Nanobody design against a uracil-DNA glycosylase-like protein

The target, a uracil-DNA glycosylase-like domain-containing protein from Sphingomonadaceae: MTSIPNTTFADRVIDFYNSFEKFAWTDGELALVSPVGNERRQAAFEKFCHKFYHDNNDRVFCLGINPSRVRNSSTGVPYTDGFALENTCEIQNDFSKSRELSSIFFNKAVEHFGGAEEFYKSFYPGAVFPLSILSSKKYCNYYDSNVPEKVREMIPEMLQEQCKIGSNRRLIIIGSGDNAKHLGRLNDELGLFDWVEILEHPRYIMQYKSKDLETYLEKYVGVFKKAVGV

The starting nanobody: QVQLQESGGGLVQAGGSLRLSCAASGRTDSINAMGWFRQAPGKEREFVAAVGGLFGSTYNADSVKGRFTISRDNAKNTVSLQMNSLKPEDTAVYYCAAGRALFLGPKRYAYWGQGTQVTVSS

Predicted complex (target, then binder):
């Protein structure tokens, strides 16, 4: 006898991101902003999740740092500008088609791996801190010294809760510098992942290594294949 | 600046139940995690259960899963541990702990109670 789950991976992702409404706040010069915090981005994010995460398969986690500054052009989907949402993900939308550097590189890697359908059945892109951080109206990484410790103190619980979505205990760290250092130490203490690989952040590659782009795309695809055993 | 007071320990027969309680007082606005650790004679202090303040999620050591349930009353800054199906191996001093972040090891918890003895006889 088989049972059909009451919730899917998509439902759990959406529920996780919906929980951020209670954390999206401003306190003096600090703001924590949900990447899916309006109806337009929420609708696009849910459509993405239901298209690609409509099962109960556990996935390899690909964890970046934290979402960039939320803008009118932001889709709410990690590493996915409006162009990539339309062309790589095949989801019609009215977001700006201006290209964002991280989206360009990441979605080229998705396409070289085998396309969005093949990629998202095995991989979950997210972030160590899944809220955008503004300090004095400037975007910050969660590990920046001007970010209050109370923000970083949220990460152990947020990461553990994120893994409950459906981690297969395999991690690709997106960001080889401070993100890899901090997430690596956190995993040593929490034991959430048994297999870990580290990749350079797409923005770093596009800004500083654009003449070596094919080499980094091959590295990304190679790590993706290794993570799923091919 | 944070004081933790445990209650509810005692002697119980194997298969029995106990409920531990821990109240936090003082400057509690920075506490995000509360939990329970235990230490048997001659052993290191070990994790039992914790609950986070952000999502209310609970975490249990494998040795107590299905038998112990942690719960938290944020309005009263109280955490409780319902211990069912107790075994002689559960005999230990149980310590309430509180900290700024949710970890499963004792080194990250800044505040500790004095402990309450739980003794499980066969």

The site was helical, with hydrophobic target residues such as Phe16, Phe23, Met154, Met158 and Leu186 among the acidic Glu153, Glu157, Glu161 and Glu189. The binder reached it through CDR2, where Leu54 and Phe55 lay against the phenylalanines and methionines, and CDR3, where Phe103 touched target Pro156, Leu186 and Glu189, and Arg100 and Arg108 formed salt bridges.

All structures and effects here were predicted by a model, and none was verified by experiment. Residues are numbered sequentially along each chain, without an antibody numbering scheme. Each round made replacements in the binder and was compared with the working design, the best so far.

Round 1 introduced Gly56Phe/Leu102Ile and brought a large predicted loss. Gly56 in CDR2 had only grazed target Glu157, while Leu102 in CDR3 had packed against it. The variant could not be placed reliably, so contacts could not show whether the added ring or the shifted branch was responsible.

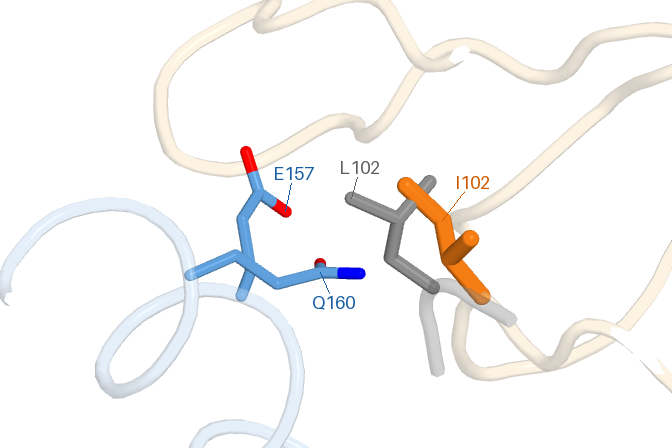
Leu102Ile near target Glu157 and Gln160, with the old side chain gray, the new one orange and target residues blue. In every panel, a dashed line is a polar contact in that particular model; only those that persist from model to model count as bonds in the text.

In round 2, Leu104Tyr was predicted to stabilize the complex. This CDR3 leucine had made no lasting contact, whereas tyrosine packed against target Gln160 and hydrogen-bonded to it. A ring bearing a hydroxyl plausibly suited the glutamine, offering both a flat surface and a polar partner. Tyr104 entered the working design.

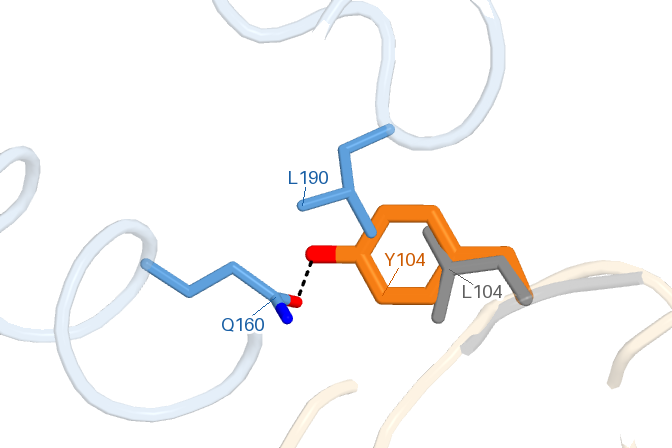
Leu104Tyr with target Gln160 and Leu190.

Leu54Lys/Ala101Phe, in round 3, was expected to reduce affinity sharply. Leu54 had rested on target Phe23, Met154 and Glu157, and Ala101 in CDR3 on Glu153. No dependable binding arrangement emerged. A charge beside the hydrophobic residues may have been costly, but neither replacement was tested alone.

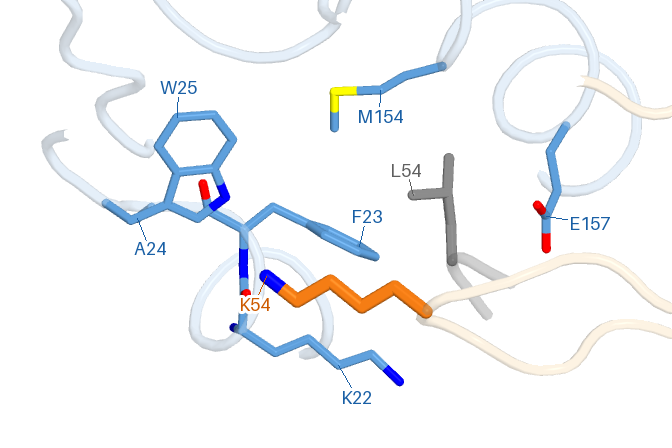
Leu54Lys overlaid on the earlier pose, near target Phe23, Met154 and Glu157.

Round 4 tested Arg100Leu, and predicted affinity decreased greatly. Arginine had both packed against target Glu153 and formed a salt bridge with it. Leucine kept only the packing, and binder Leu102 also lost its contact with Glu157. The charge pair probably helped hold CDR3 against this acidic helix.

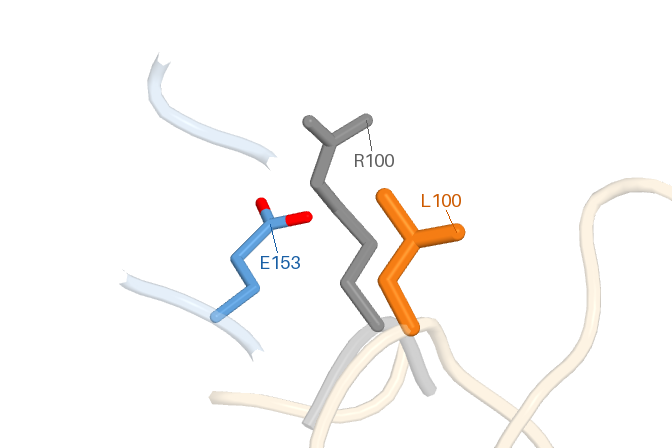
Arg100Leu beside target Glu153.

Round 5, Ala101Ser/Gly105Thr, gave a predicted gain. Where alanine had packed on target Glu153, serine hydrogen-bonded to that residue's backbone. Gly105 had lacked a stable contact, but threonine hydrogen-bonded to and packed against target Glu189, which binder Arg108 now packed against too. Small hydroxyl side chains seemed to suit these oxygen acceptors, though their contributions could not be separated. Both were carried forward.

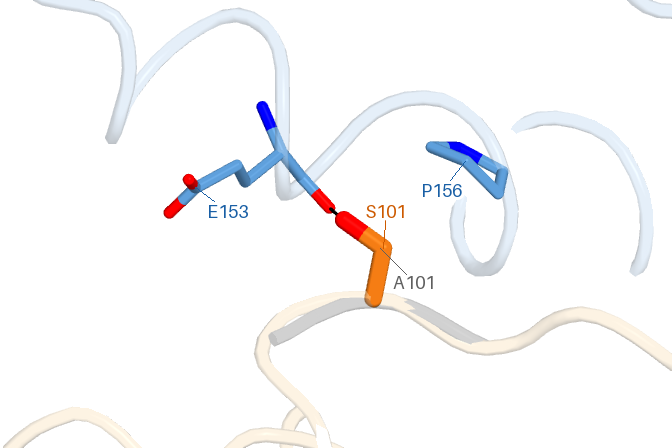
Ala101Ser with target Glu153 and Pro156.

With Gly53Ala/Ala110Asp in round 6, predicted affinity increased. Position 53 in CDR2 kept its backbone hydrogen bond to target Glu157, and position 110 in CDR3 had no persistent target contact before or after. The contacts therefore did not explain the result. Both replacements joined the working design.

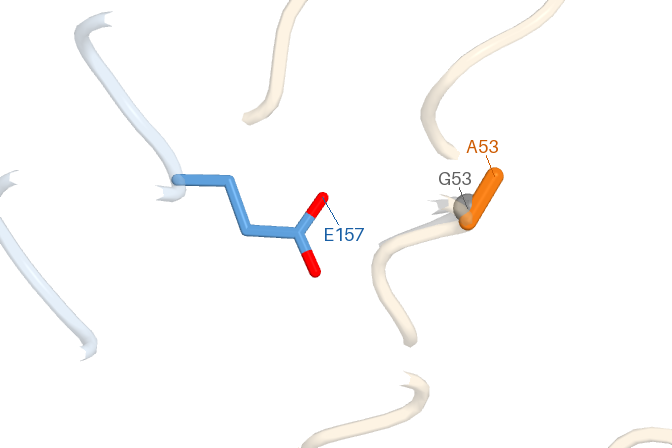
Gly53Ala beside target Glu157.

In round 7, Arg100Trp/Ser101Gly was predicted to destabilize the complex severely. Arg100 had supplied the salt bridge to target Glu153, while Ser101 had bonded to its backbone and touched Pro156. The new placement was uncertain, but neither an uncharged tryptophan nor a glycine could reproduce those polar side-chain interactions, a reading consistent with round 4.

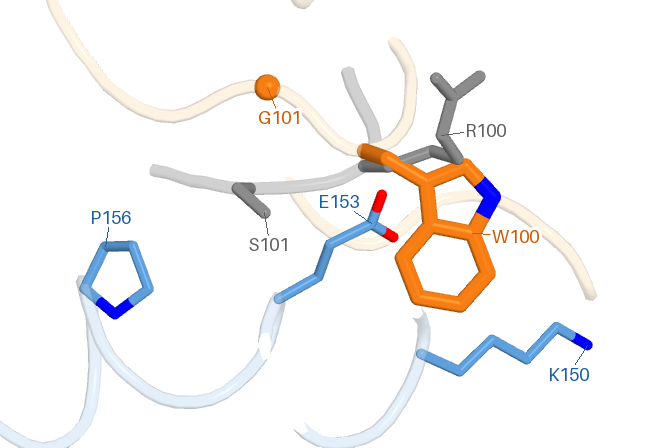
Arg100Trp/Ser101Gly near target Lys150, Glu153 and Pro156.

Round 8 combined Leu54Val/Phe55His, for a large predicted loss. Alongside Leu54, Phe55 had contacted target Phe16, Ser19, Phe23, Glu157, Met158 and Glu161. The model found no convincing position for the variant. Valine is shorter than leucine and histidine more polar than phenylalanine, so together they may have covered the hydrophobic patch poorly.

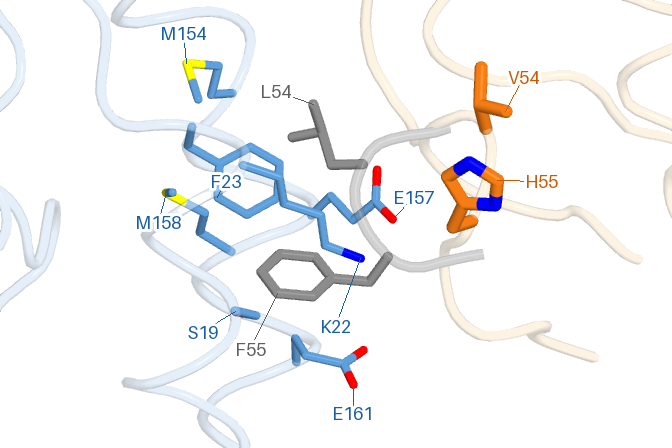
Leu54Val/Phe55His overlaid on the earlier pose, near target Phe23, Met154, Glu157 and Met158.

Gly52Lys, in round 9, was expected to reduce affinity greatly. This CDR2 glycine had only brushed target Glu157, and the lysine variant had no trustworthy pose. Although lysine could in principle pair with glutamate, the position may have had no room for it, or may have needed glycine's backbone freedom.

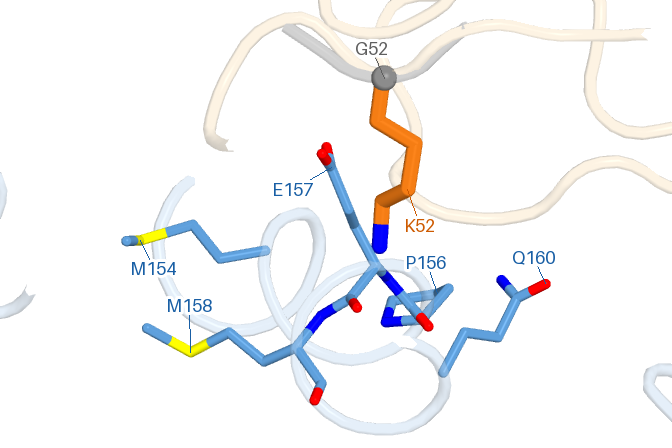
Gly52Lys overlaid on the earlier pose, near target Pro156, Glu157 and Gln160.

Round 10 tried Leu54Trp/Ser101Trp, and predicted affinity decreased. Trp54 retained target Phe23, Met154 and the backbone bond to Glu157, but no longer packed on that glutamate. Trp101 exchanged serine's hydrogen bond for packing along target Glu149, Arg152, Glu153 and Pro156. Binder Asn32 gained a hydrogen bond to Glu153, and Arg100 a salt bridge to Glu149. The added contacts apparently did not make up for the original fit.

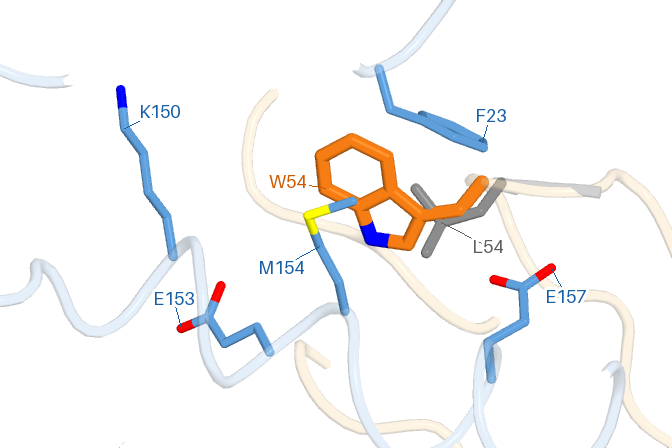
Leu54Trp with target Phe23, Glu153, Met154 and Glu157.

In round 11, Gly52Met was predicted to destabilize the complex strongly. Glycine's faint contact with target Glu157 again gave way to an unreliable placement. Since neutral methionine fared like lysine, bulk or loop geometry was a likelier cause than charge.

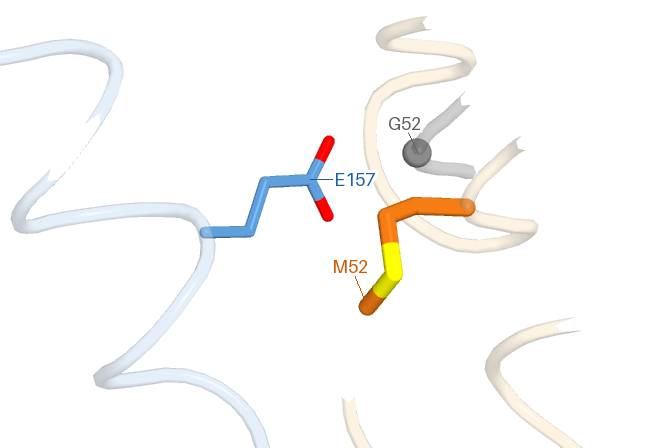
Gly52Met beside target Glu157.

Round 12, Tyr104Leu/Thr105Ser, produced a predicted loss. Tyrosine had bonded to target Gln160 and packed on it and Leu190, whereas leucine only skimmed Glu189 and Leu190. Serine did not maintain threonine's bond to Glu189. Binder Gly56 and Ser57 gained hydrogen bonds to Glu157, but Thr58 lost its backbone bond to target Lys164, Tyr59 its bond to Glu161, and Arg100 its salt bridge. The result agreed with round 2 on tyrosine, leaving threonine's share unresolved.

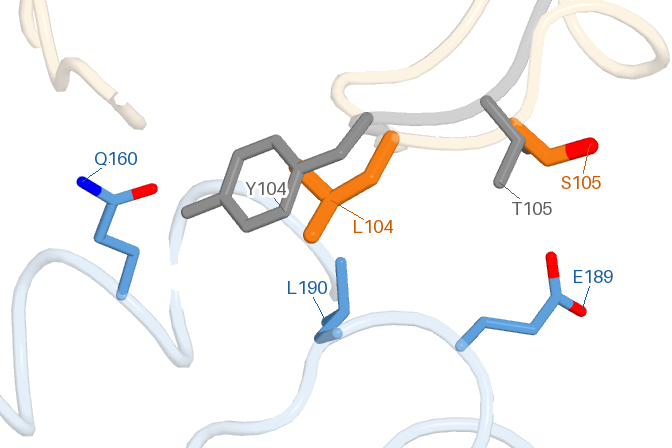
Tyr104Leu/Thr105Ser with target Gln160, Glu189 and Leu190.

For Leu54Gly/Phe55Trp, in round 13, predicted affinity decreased steeply. Glycine gave up leucine's packing, making only backbone bonds to target Lys22 and Glu157. Tryptophan kept most of phenylalanine's contacts and hydrogen-bonded to Ser19. Binder Gly56 gained a backbone bond to Glu157, while Tyr59 lost its bond to Glu161. The new hydrogen bonds may have been poor substitutes for hydrophobic burial, though the larger ring could also have contributed.

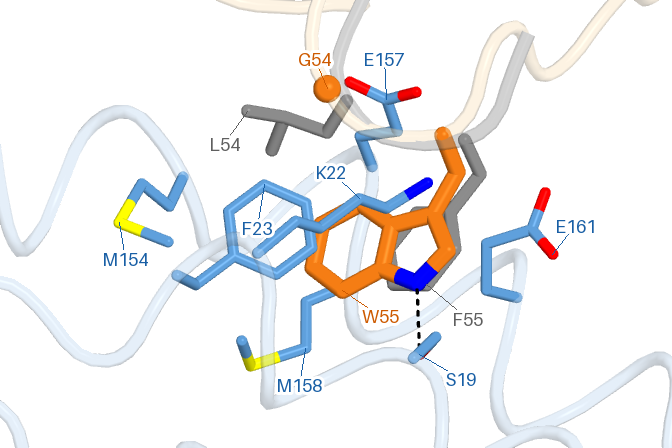
Leu54Gly/Phe55Trp with target Ser19, Lys22, Phe23, Met154 and Glu157.

Round 14 made Phe55Ala/Gly56Arg, which was expected to reduce affinity substantially. Phe55's broad contacts and Gly56's light touch on target Glu157 vanished, with neither new residue engaging the target consistently. The binder shifted, its Leu54 leaving target Met154 and its Tyr104 leaving Leu190. Removing the ring plausibly released an anchor, although arginine's effect was not isolated.

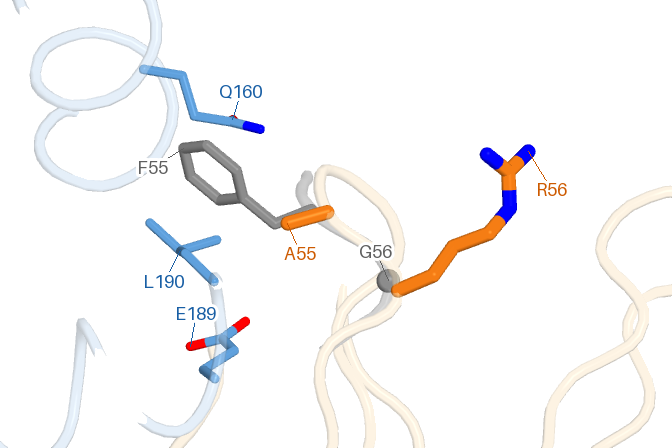
Phe55Ala/Gly56Arg with the old binder overlaid on the new pose, and target Gln160, Glu189 and Leu190 drawn.

In round 15, Tyr59Ser left predicted affinity essentially unchanged. This CDR2 tyrosine had packed on target Gln160 and Lys164 and bonded to Glu161. Serine instead bonded to Gln160, while binder Gly56 and Ser57 gained hydrogen bonds to Glu157, perhaps compensating for the ring. The working design kept tyrosine.

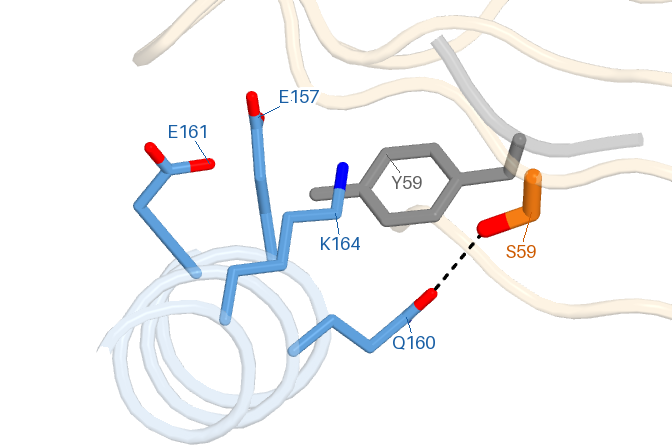
Tyr59Ser with target Glu157, Gln160, Glu161 and Lys164.

Ala53Gln, in round 16, brought neither a clear predicted gain nor a loss. Both residues bonded to target Glu157 through the backbone, which probably explained why the longer side chain mattered little. Alanine was retained.

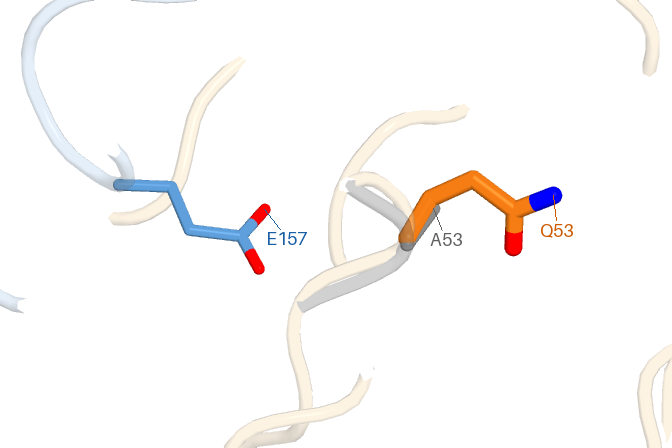
Ala53Gln beside target Glu157.

Round 17 paired Gly52Arg/Phe103Asp and was predicted to destabilize the complex greatly. Gly52 had scarcely touched target Glu157, while Phe103 had covered Pro156, Leu186, Glu189 and Leu190. No credible pose was obtained. Aspartate would suit that largely nonpolar, partly acidic surface poorly, but rounds 9 and 11 suggested that filling position 52 could alone account for the result.

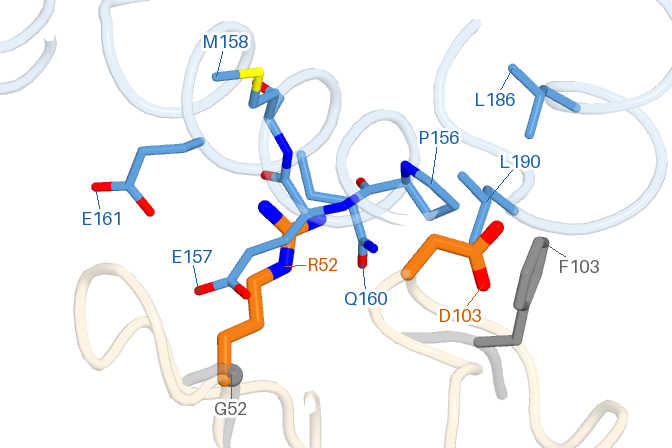
Gly52Arg/Phe103Asp overlaid on the earlier pose, near target Pro156, Glu157, Leu186 and Leu190.

The best design overall came from round 6 and carried Gly53Ala/Ala101Ser/Leu104Tyr/Gly105Thr/Ala110Asp. Its predicted affinity was far above that of the start, and its interface was modelled with confidence.

Its sequence: QVQLQESGGGLVQAGGSLRLSCAASGRTDSINAMGWFRQAPGKEREFVAAVGALFGSTYNADSVKGRFTISRDNAKNTVSLQMNSLKPEDTAVYYCAAGRSLFYTPKRYDYWGQGTQVTVSS

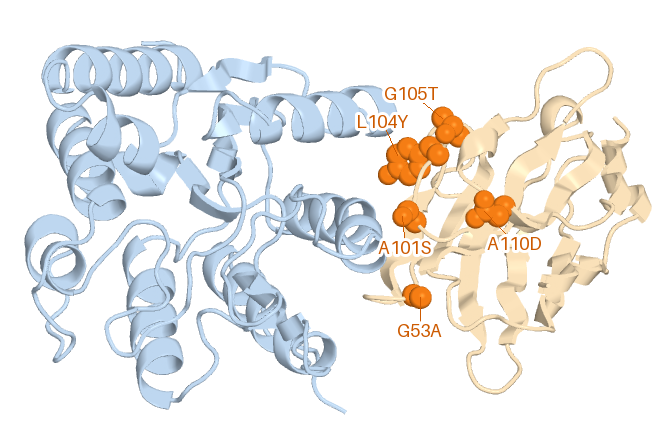
The whole final complex, with the target pale blue, the binder pale orange and side chains differing from the start as orange spheres.

For this target, the predictions favored hydrophobic anchors bordered by polar partners. In CDR2, binder Leu54 and Phe55 covered the patch around target Phe16, Phe23, Met154 and Met158, with the loop's backbone bonded to Glu157. In CDR3, Phe103 covered target Pro156, Leu186 and Leu190. These anchors were only changed in pairs of replacements, so their individual requirements remained inferences.

The clearest preferences were for a positive arginine at binder position 100 facing target Glu153, a hydrogen-bonding tyrosine at 104 facing Gln160, and glycine at 52. Small hydroxyl residues at 101 and 105 were favored together, the latter joining binder Arg108 at target Glu189. Position 53 tolerated glutamine, and 59 serine. The predictions argued against long side chains at 52, removing the charge at 100, and shrinking or adding polarity to the hydrophobic anchors, and, less certainly, against bulk at 56.